The starting design was a nanobody placed against a mostly helical face of the bromodomain of Drosophila melanogaster NURF301, a nucleosome-remodeling factor subunit. All structures and outcomes here are computational predictions, and none has been tested experimentally.

Target: KLTSNDVEELKNLIKQMQLHKSAWPFMEPVDPKEAPDYYKVIKEPMDLKRMEIKLESNTYTKLSEFIGDMTKIFDNCRYYNPKESSFYKCAEALESYFVQKIKNF

Starting nanobody: EVQLVESGGGLVQPGGSLRLSCAASGFLFAMYSMSWVRQAPGKGLEWIGRIDNDGSTDYNPSLKSLVTISRDNSKNTLYLQMNSLRAEDTATYYCAREYVGGPEPLYWGQGTTVTVSS

The predicted pose of the binder on its target:
């Protein structure tokens, strides 16, 4: 179960993620004009803005839910995009950063 | 270099029990939710259940009374206990790192085959 201190630490982590150089593809929901088939293919979209909103509204009750949403961002990206794409590489880099920040939580 | 290696499959008589193991490497196993899926010959993938990093589980309702998923984070190992096996449980069983955004896992093993036959 998440304490008030836990939630504040996760809010700080989200801000750190948003400042990372590889975060730019994941800042907001995917624009359907830029990827017309995205919402037909991806069953559970997620992005850093939605995660921030969920934290602010106390929607996460335990750490596994938060981690689940974060890994969903990266896995959706890897499912949708070719492995050599800049998007895929961003997901790899940002996930490595996330793991380093969360492993001692 | 995510690796998942299932083991423990084999031939078992109806009514029998079997425990499958999955050895994980190449990622921080304790952080990720894990799942088991199976594929009977000529059929699609069937989700068995999942376990999150704190040990909480969810199961396919049709299998809930027959299976138990557990994990040992110190050994990077995922387990599937199956009881009261029937011929319809004959399948290849795969452990997977959980992904719910698409039709199949992104990271899963080669599978281990369970044959239930009298």
């Amino acid at each position: 179960k998440l304490t008030s201190n836990d939630v504040e630490e996760l809010k700080n982590l989200i801000k750190q993620m948003q400042l990372h150089k590889s975060a730019w593809p994941f800042m907001e929901p995917v624009d359907p004009k830029e990827a017309p088939d995205y919402y037909k293919v991806i069953k559970e979209p997620m992005d850093l803005k939605r995660m921030e909103i969920k934290l602010e509204s106390n929607t996460y009750t335990k750490l596994s839910e938060f981690i689940g949403d974060m890994t969903k961002i990266f896995d959706n990206c890897r499912y949708y995009n070719p492995k050599e794409s800049s998007f895929y590489k961003c997901a790899e880099a940002l996930e490595s950063y996330f793991v380093q920040k969360i492993k001692n939580f | 270099e995510v690796q998942l290696v299932e083991s423990g499959g084999g031939l078992v008589q109806p009514g029998g029990s079997l425990r499958l193991s999955c050895a994980a490497s190449g990622f921080l196993f304790a952080m990720y939710s894990m799942s088991w899926v199976r594929q009977a010959p000529g059929k699609g993938l069937e989700w068995i259940g999942r376990i999150d990093n704190d040990g909480s589980t969810d199961y396919n309702p049709s299998l809930k009374s027959l299976v138990t998923i557990s994990r040992d984070n110190s050994k990077n190992t995922l387990y599937l206990q199956m009881n009261s096996l029937r011929a319809e449980d004959t399948a290849t069983y795969y452990c997977a790192r959980e992904y719910v955004g698409g039709p199949e896992p992104l990271y899963w093993g080669q599978g281990t085959t369970v044959t239930v036959s009298s």

Numbering is sequential along each chain, with no antibody scheme. CDR1 covered a hydrophobic patch around target I67, V99 and I102, while CDR2 met target K62 and S64. CDR3 reached from the target's K43/E44 loop across the helix carrying D75, R78 and Y79. Each mutation was made on the best design so far, called the parent.

## Step 1: L106K

In CDR3, L106 rested against target D75 and Y79. Lysine here was predicted to diminish binding sharply. The nanobody could no longer be placed reliably, suggesting that a positive charge near target D75 could not replace leucine's packing.

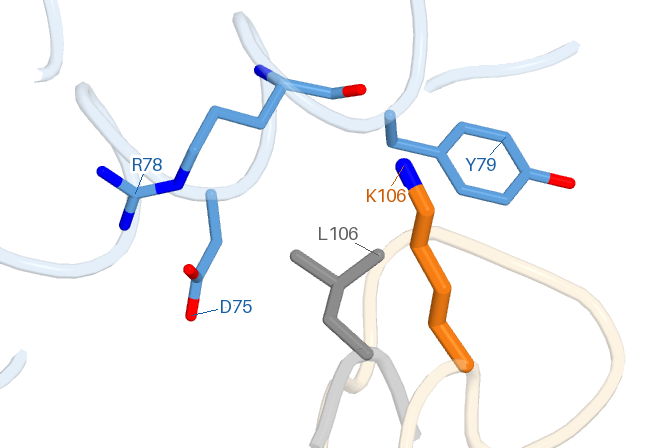
L106K near target D75, R78 and Y79, with the old side chain gray, the new one orange and target residues blue. Here and below, any dashes link polar atoms that lie close in one sampled model; the text goes by what most predictions agree on, which may be fewer bonds.

## Step 2: L106N

The same leucine next became asparagine, which scored far below the parent. No dependable binding geometry emerged. A small polar amide is probably a poor partner for the ring of target Y79.

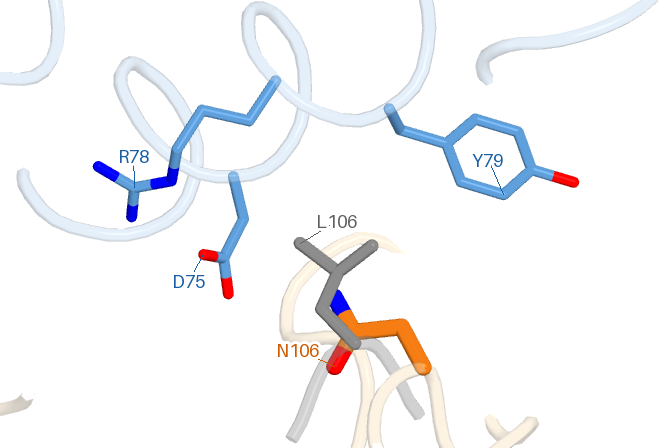
L106N with target D75, R78 and Y79.

## Step 3: V100T

CDR3's V100, which lay against target E44, became threonine. The mutation was computed to be favorable. T100 formed a hydrogen bond to that glutamate, and the likely benefit was adding a hydroxyl beside a carboxylate while keeping valine's shape. This design became the parent.

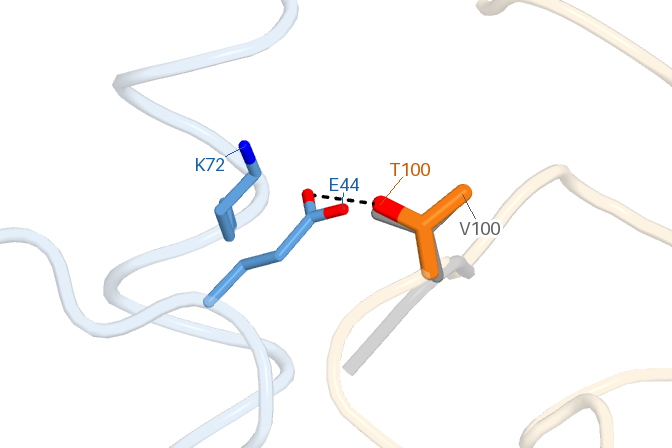
V100T beside target E44 and K72.

## Step 4: L28K

In the new parent, CDR1's L28 touched target V99 and K103. Lysine was predicted to be very harmful. It still reached target V99, but the nanobody shifted, and binder D52 and S56 lost their contacts with target S64 and K62, respectively. Repulsion from target K103 may have driven the movement.

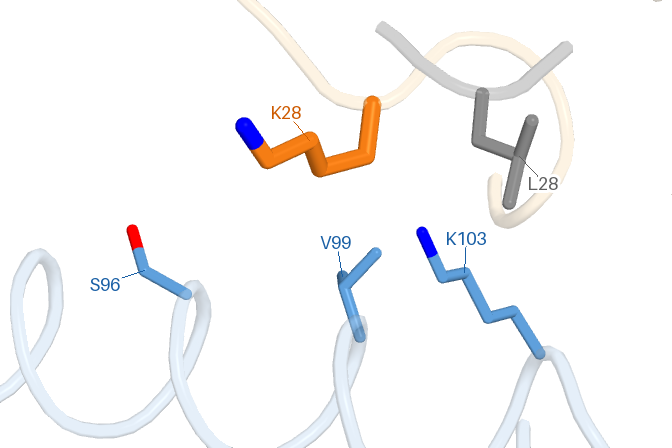
L28K with target S96, V99 and K103.

## Step 5: L106I

Isoleucine replaced the CDR3 leucine lying on target D75 and Y79. The variant scored far below the parent, and its placement was uncertain. Since the two side chains are isomers, hydrophobicity alone seems insufficient here, and the position of the branch probably matters.

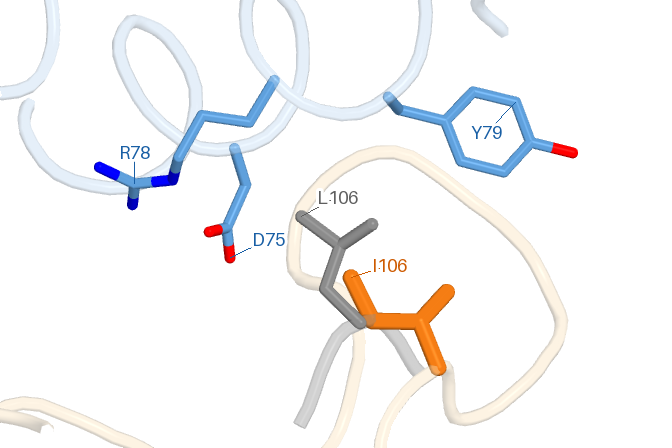
L106I near target D75, R78 and Y79.

## Step 6: M31Y

CDR1's M31 sat among target I67, V99 and I102. Tyrosine was computed to be strongly unfavorable and yielded no trustworthy complex. Its rigid ring may be too bulky for a patch that accommodated flexible methionine.

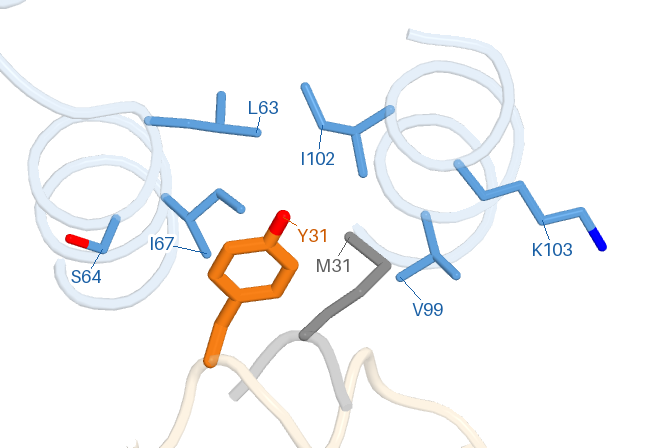
M31Y among target residues including I67, V99 and I102.

## Step 7: G101I

G101 in CDR3 shared a main-chain hydrogen bond with target K43. Isoleucine was predicted to diminish binding greatly, leaving the binding mode unresolved. A branched side chain could crowd the target loop or prevent the backbone conformation that this bond needs.

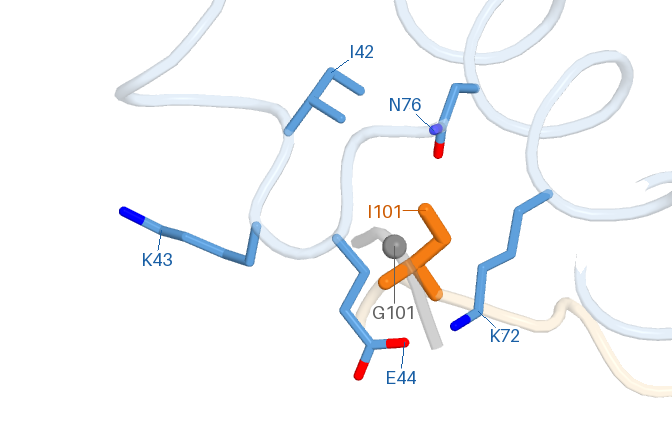
G101I beside target I42, K43, E44, K72 and N76.

## Step 8: S56N

S56 in CDR2 was hydrogen-bonded to target K62. With asparagine, the design scored far below the parent. N56 only grazed the lysine, and binder D52 lost its hold on target S64. The amide probably fitted this polar network poorly.

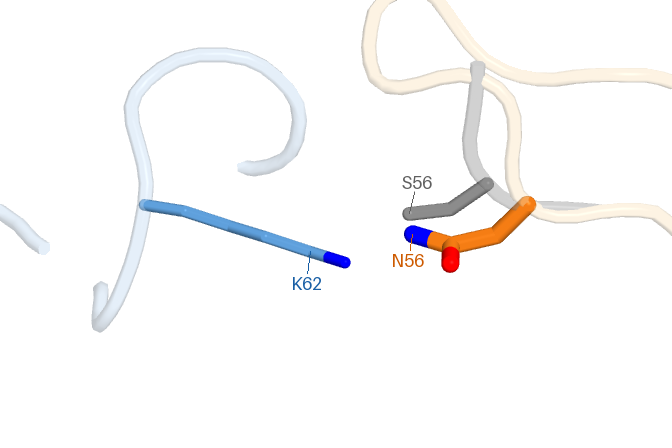
S56N next to target K62.

## Step 9: R97S

CDR3's R97 formed salt bridges with target D75 and E95, although it also lay near the positive target R78. Serine was predicted to be severely harmful. There was no reliable pose to inspect, but serine is too short and uncharged to bridge those acids, a loss that likely outweighed any relief from repulsion.

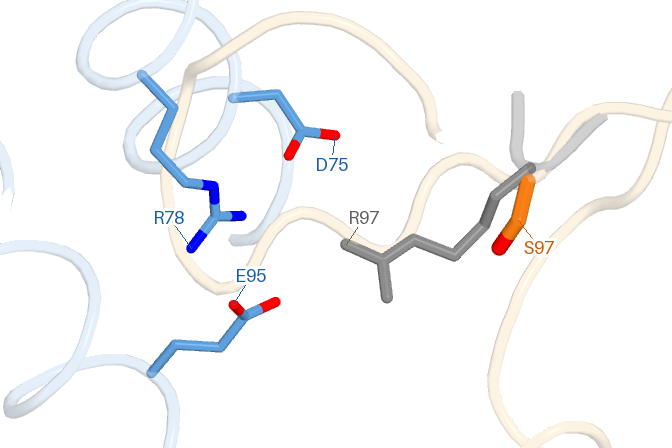
R97S laid onto the parent's pose, with target D75, R78 and E95.

## Step 10: P103D

P103 in CDR3 leaned on target Y79. Changing it to aspartate was computed to be highly unfavorable. D103 gained a salt bridge to target K43, but the tyrosine packing disappeared, and binder D52 lost its contacts with target K62 and S64. The new ion pair apparently could not pay for these losses.

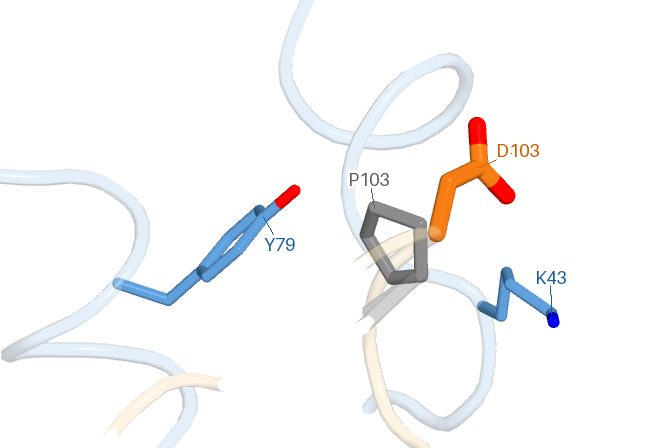
P103D with target K43 and Y79.

## Step 11: Y107R

Y107, at the end of CDR3, made a hydrogen bond to target R78. The arginine variant scored far below the parent and had no well-defined placement. Swapping a hydrogen-bond partner for a like charge plausibly introduced repulsion.

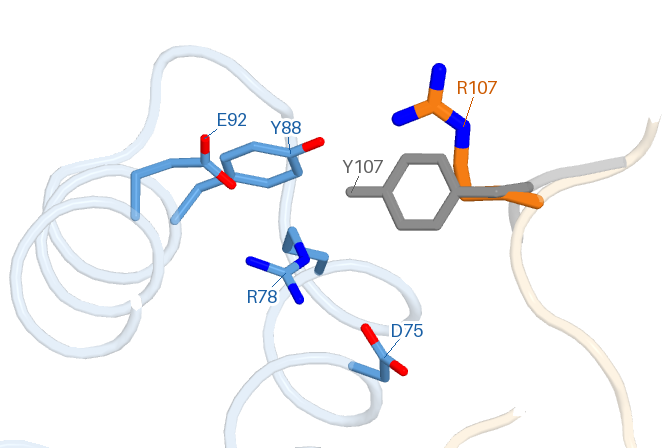
Y107R laid onto the parent's pose, near target D75, R78, Y88 and E92.

## Step 12: E98D

CDR3's E98 made only marginal contact with target D75. Shortening it to aspartate was predicted to diminish binding steeply, and the complex became uncertain. The contacts do not explain this, though the glutamate might support the shape of CDR3.

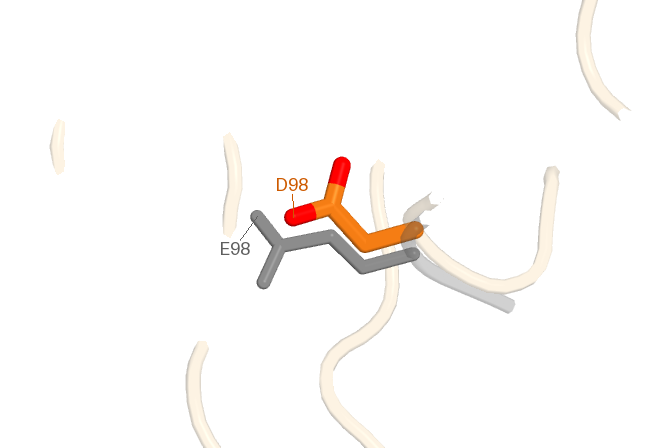
E98D, with no target residue close enough to be drawn.

## Step 13: G102W

G102 in CDR3 just brushed target K43 and Y79. Tryptophan was computed to be very unfavorable, with no convincing docked arrangement. The loop may need glycine's small size or backbone freedom here.

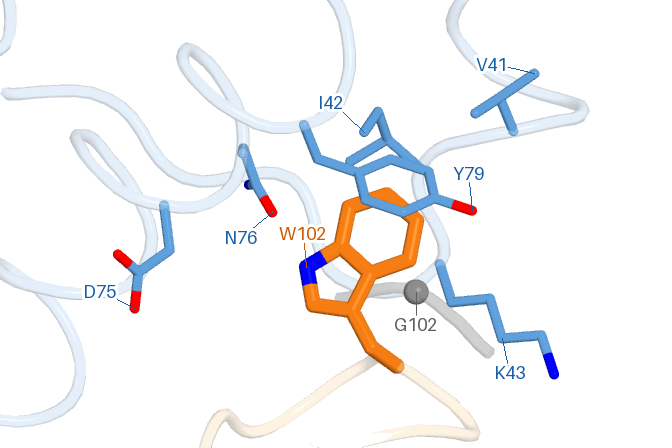
G102W among target residues including K43, N76 and Y79.

## Step 14: M31F

Phenylalanine replaced the CDR1 methionine contacting target I67, V99 and I102. It scored far below the parent and, like tyrosine, left the pose in doubt. That points to ring bulk as the shared problem, more than tyrosine's hydroxyl.

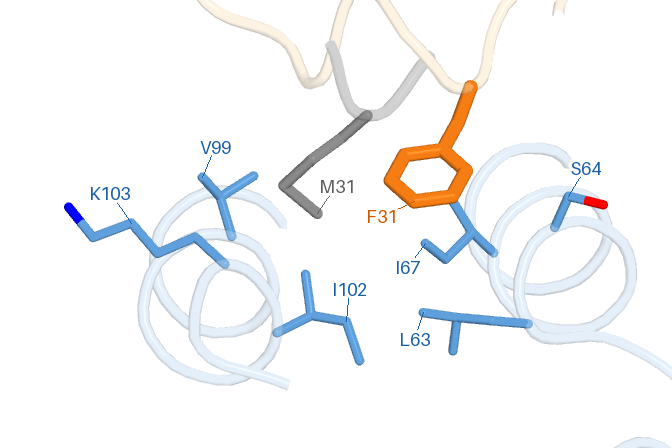
M31F with target residues including I67, V99 and I102.

## Step 15: T100Y

CDR3's T100, hydrogen-bonded to target E44, became tyrosine. This was predicted to be very harmful, and no credible pose resulted. Tyrosine also has a hydroxyl, but probably holds it too far out for a site that accepted compact valine and threonine.

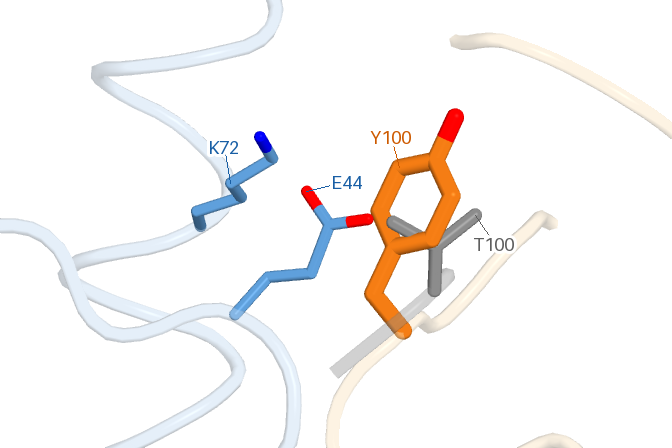
T100Y beside target E44 and K72.

## Step 16: S56E

Glutamate replaced the CDR2 serine that bonded to target K62. The mutation was predicted to be harmless, scoring about level with the parent. E56 formed a salt bridge with that lysine, perhaps adding little because binder D52 and D54 already paired with it. Unlike asparagine, it preserved a direct interaction. The parent kept S56.

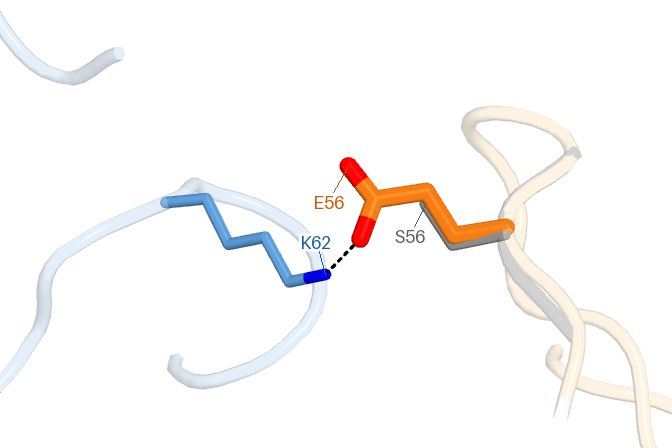
S56E next to target K62.

## Step 17: M31V

M31, on target I67, V99 and I102, was shortened to valine. This was predicted to boost binding. V31 retained contact with target I67 and I102, while neighboring binder Y32 now packed against target V99. A compact aliphatic group may let CDR1 settle more snugly than methionine or an aromatic ring does. The mutation joined V100T in the parent.

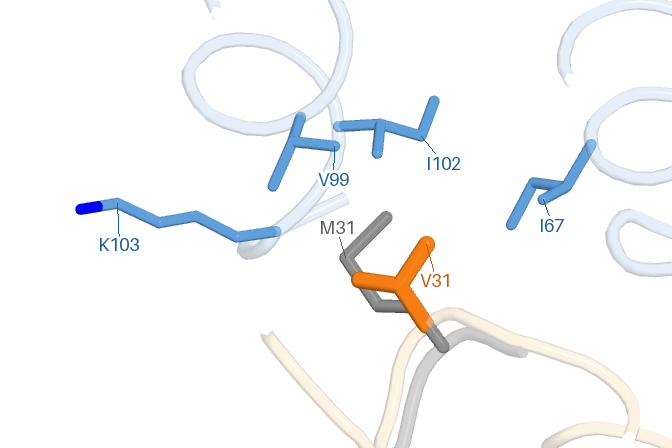
M31V with target I67, V99, I102 and K103.

## Step 18: D52S

CDR2's D52 formed a salt bridge with target K62 and both packed against and hydrogen-bonded to target S64. Serine was computed to be strongly unfavorable. S52 scarcely reached target S64, and binder S56 lost its bond to target K62, suggesting that the aspartate anchored this network.

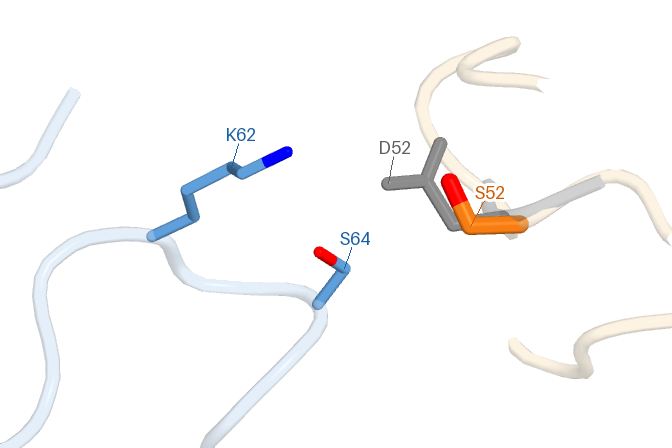
D52S near target K62 and S64.

## Step 19: G102Y

In this parent, CDR3's G102 had only a glancing contact with target Y79. Tyrosine scored far below it. Y102 packed against target K43 and hydrogen-bonded to its backbone, but binder T100, G101 and P103 lost their interactions with target E44, K43 and Y79, respectively. The ring seems to have displaced its own loop, which would also fit the tryptophan result.

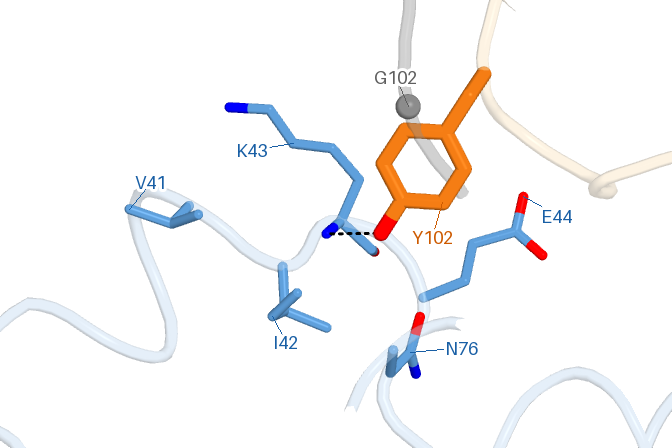
G102Y near target V41, I42, K43, E44 and N76, with the parent laid onto the new pose.

## The final design and what the target wants

The best design carried M31V/V100T. It scored far above the start, and its interface was predicted with confidence.

Final nanobody: EVQLVESGGGLVQPGGSLRLSCAASGFLFAVYSMSWVRQAPGKGLEWIGRIDNDGSTDYNPSLKSLVTISRDNSKNTLYLQMNSLRAEDTATYYCAREYTGGPEPLYWGQGTTVTVSS

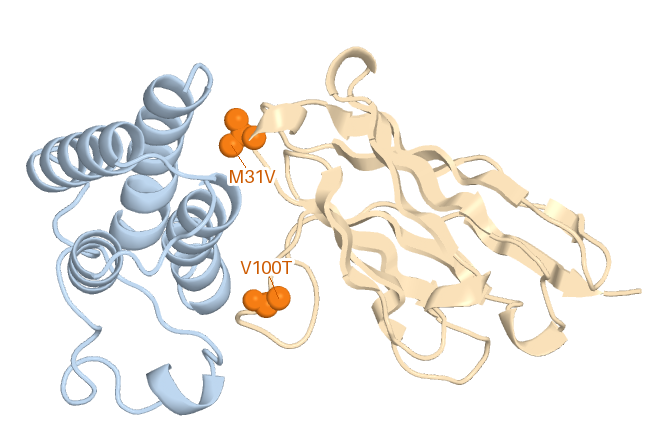
The final complex, with the target pale blue, the nanobody pale orange and the M31V/V100T side chains as orange spheres.

On the target's I67/V99/I102 patch, the predictions favored aliphatic side chains: leucine at binder position 28 and compact valine at 31. Binder Y32 completed the packing and hydrogen-bonded to target E95, although it was never varied. Around target K62 and S64, they favored binder D52, accompanied by the untested D54 and either serine or glutamate at 56.

In CDR3, the preferred set was R97 between target D75 and E95, a small hydroxyl-bearing residue at 100 for target E44, P103 and L106 on target Y79, and Y107 at target R78. Binder Y99 also contacted target D75, N76 and Y79 but went untested. The predictions further favored keeping binder E98, G101 and G102, possibly for loop shape.

They argued against aromatic rings at binder positions 31, 100 and 102, against positive charges facing target R78 or K103, and against gaining a contact at the expense of established ones. Even the conservative L106I and E98D were predicted to be very harmful, so chemical similarity alone was a poor guide at this interface.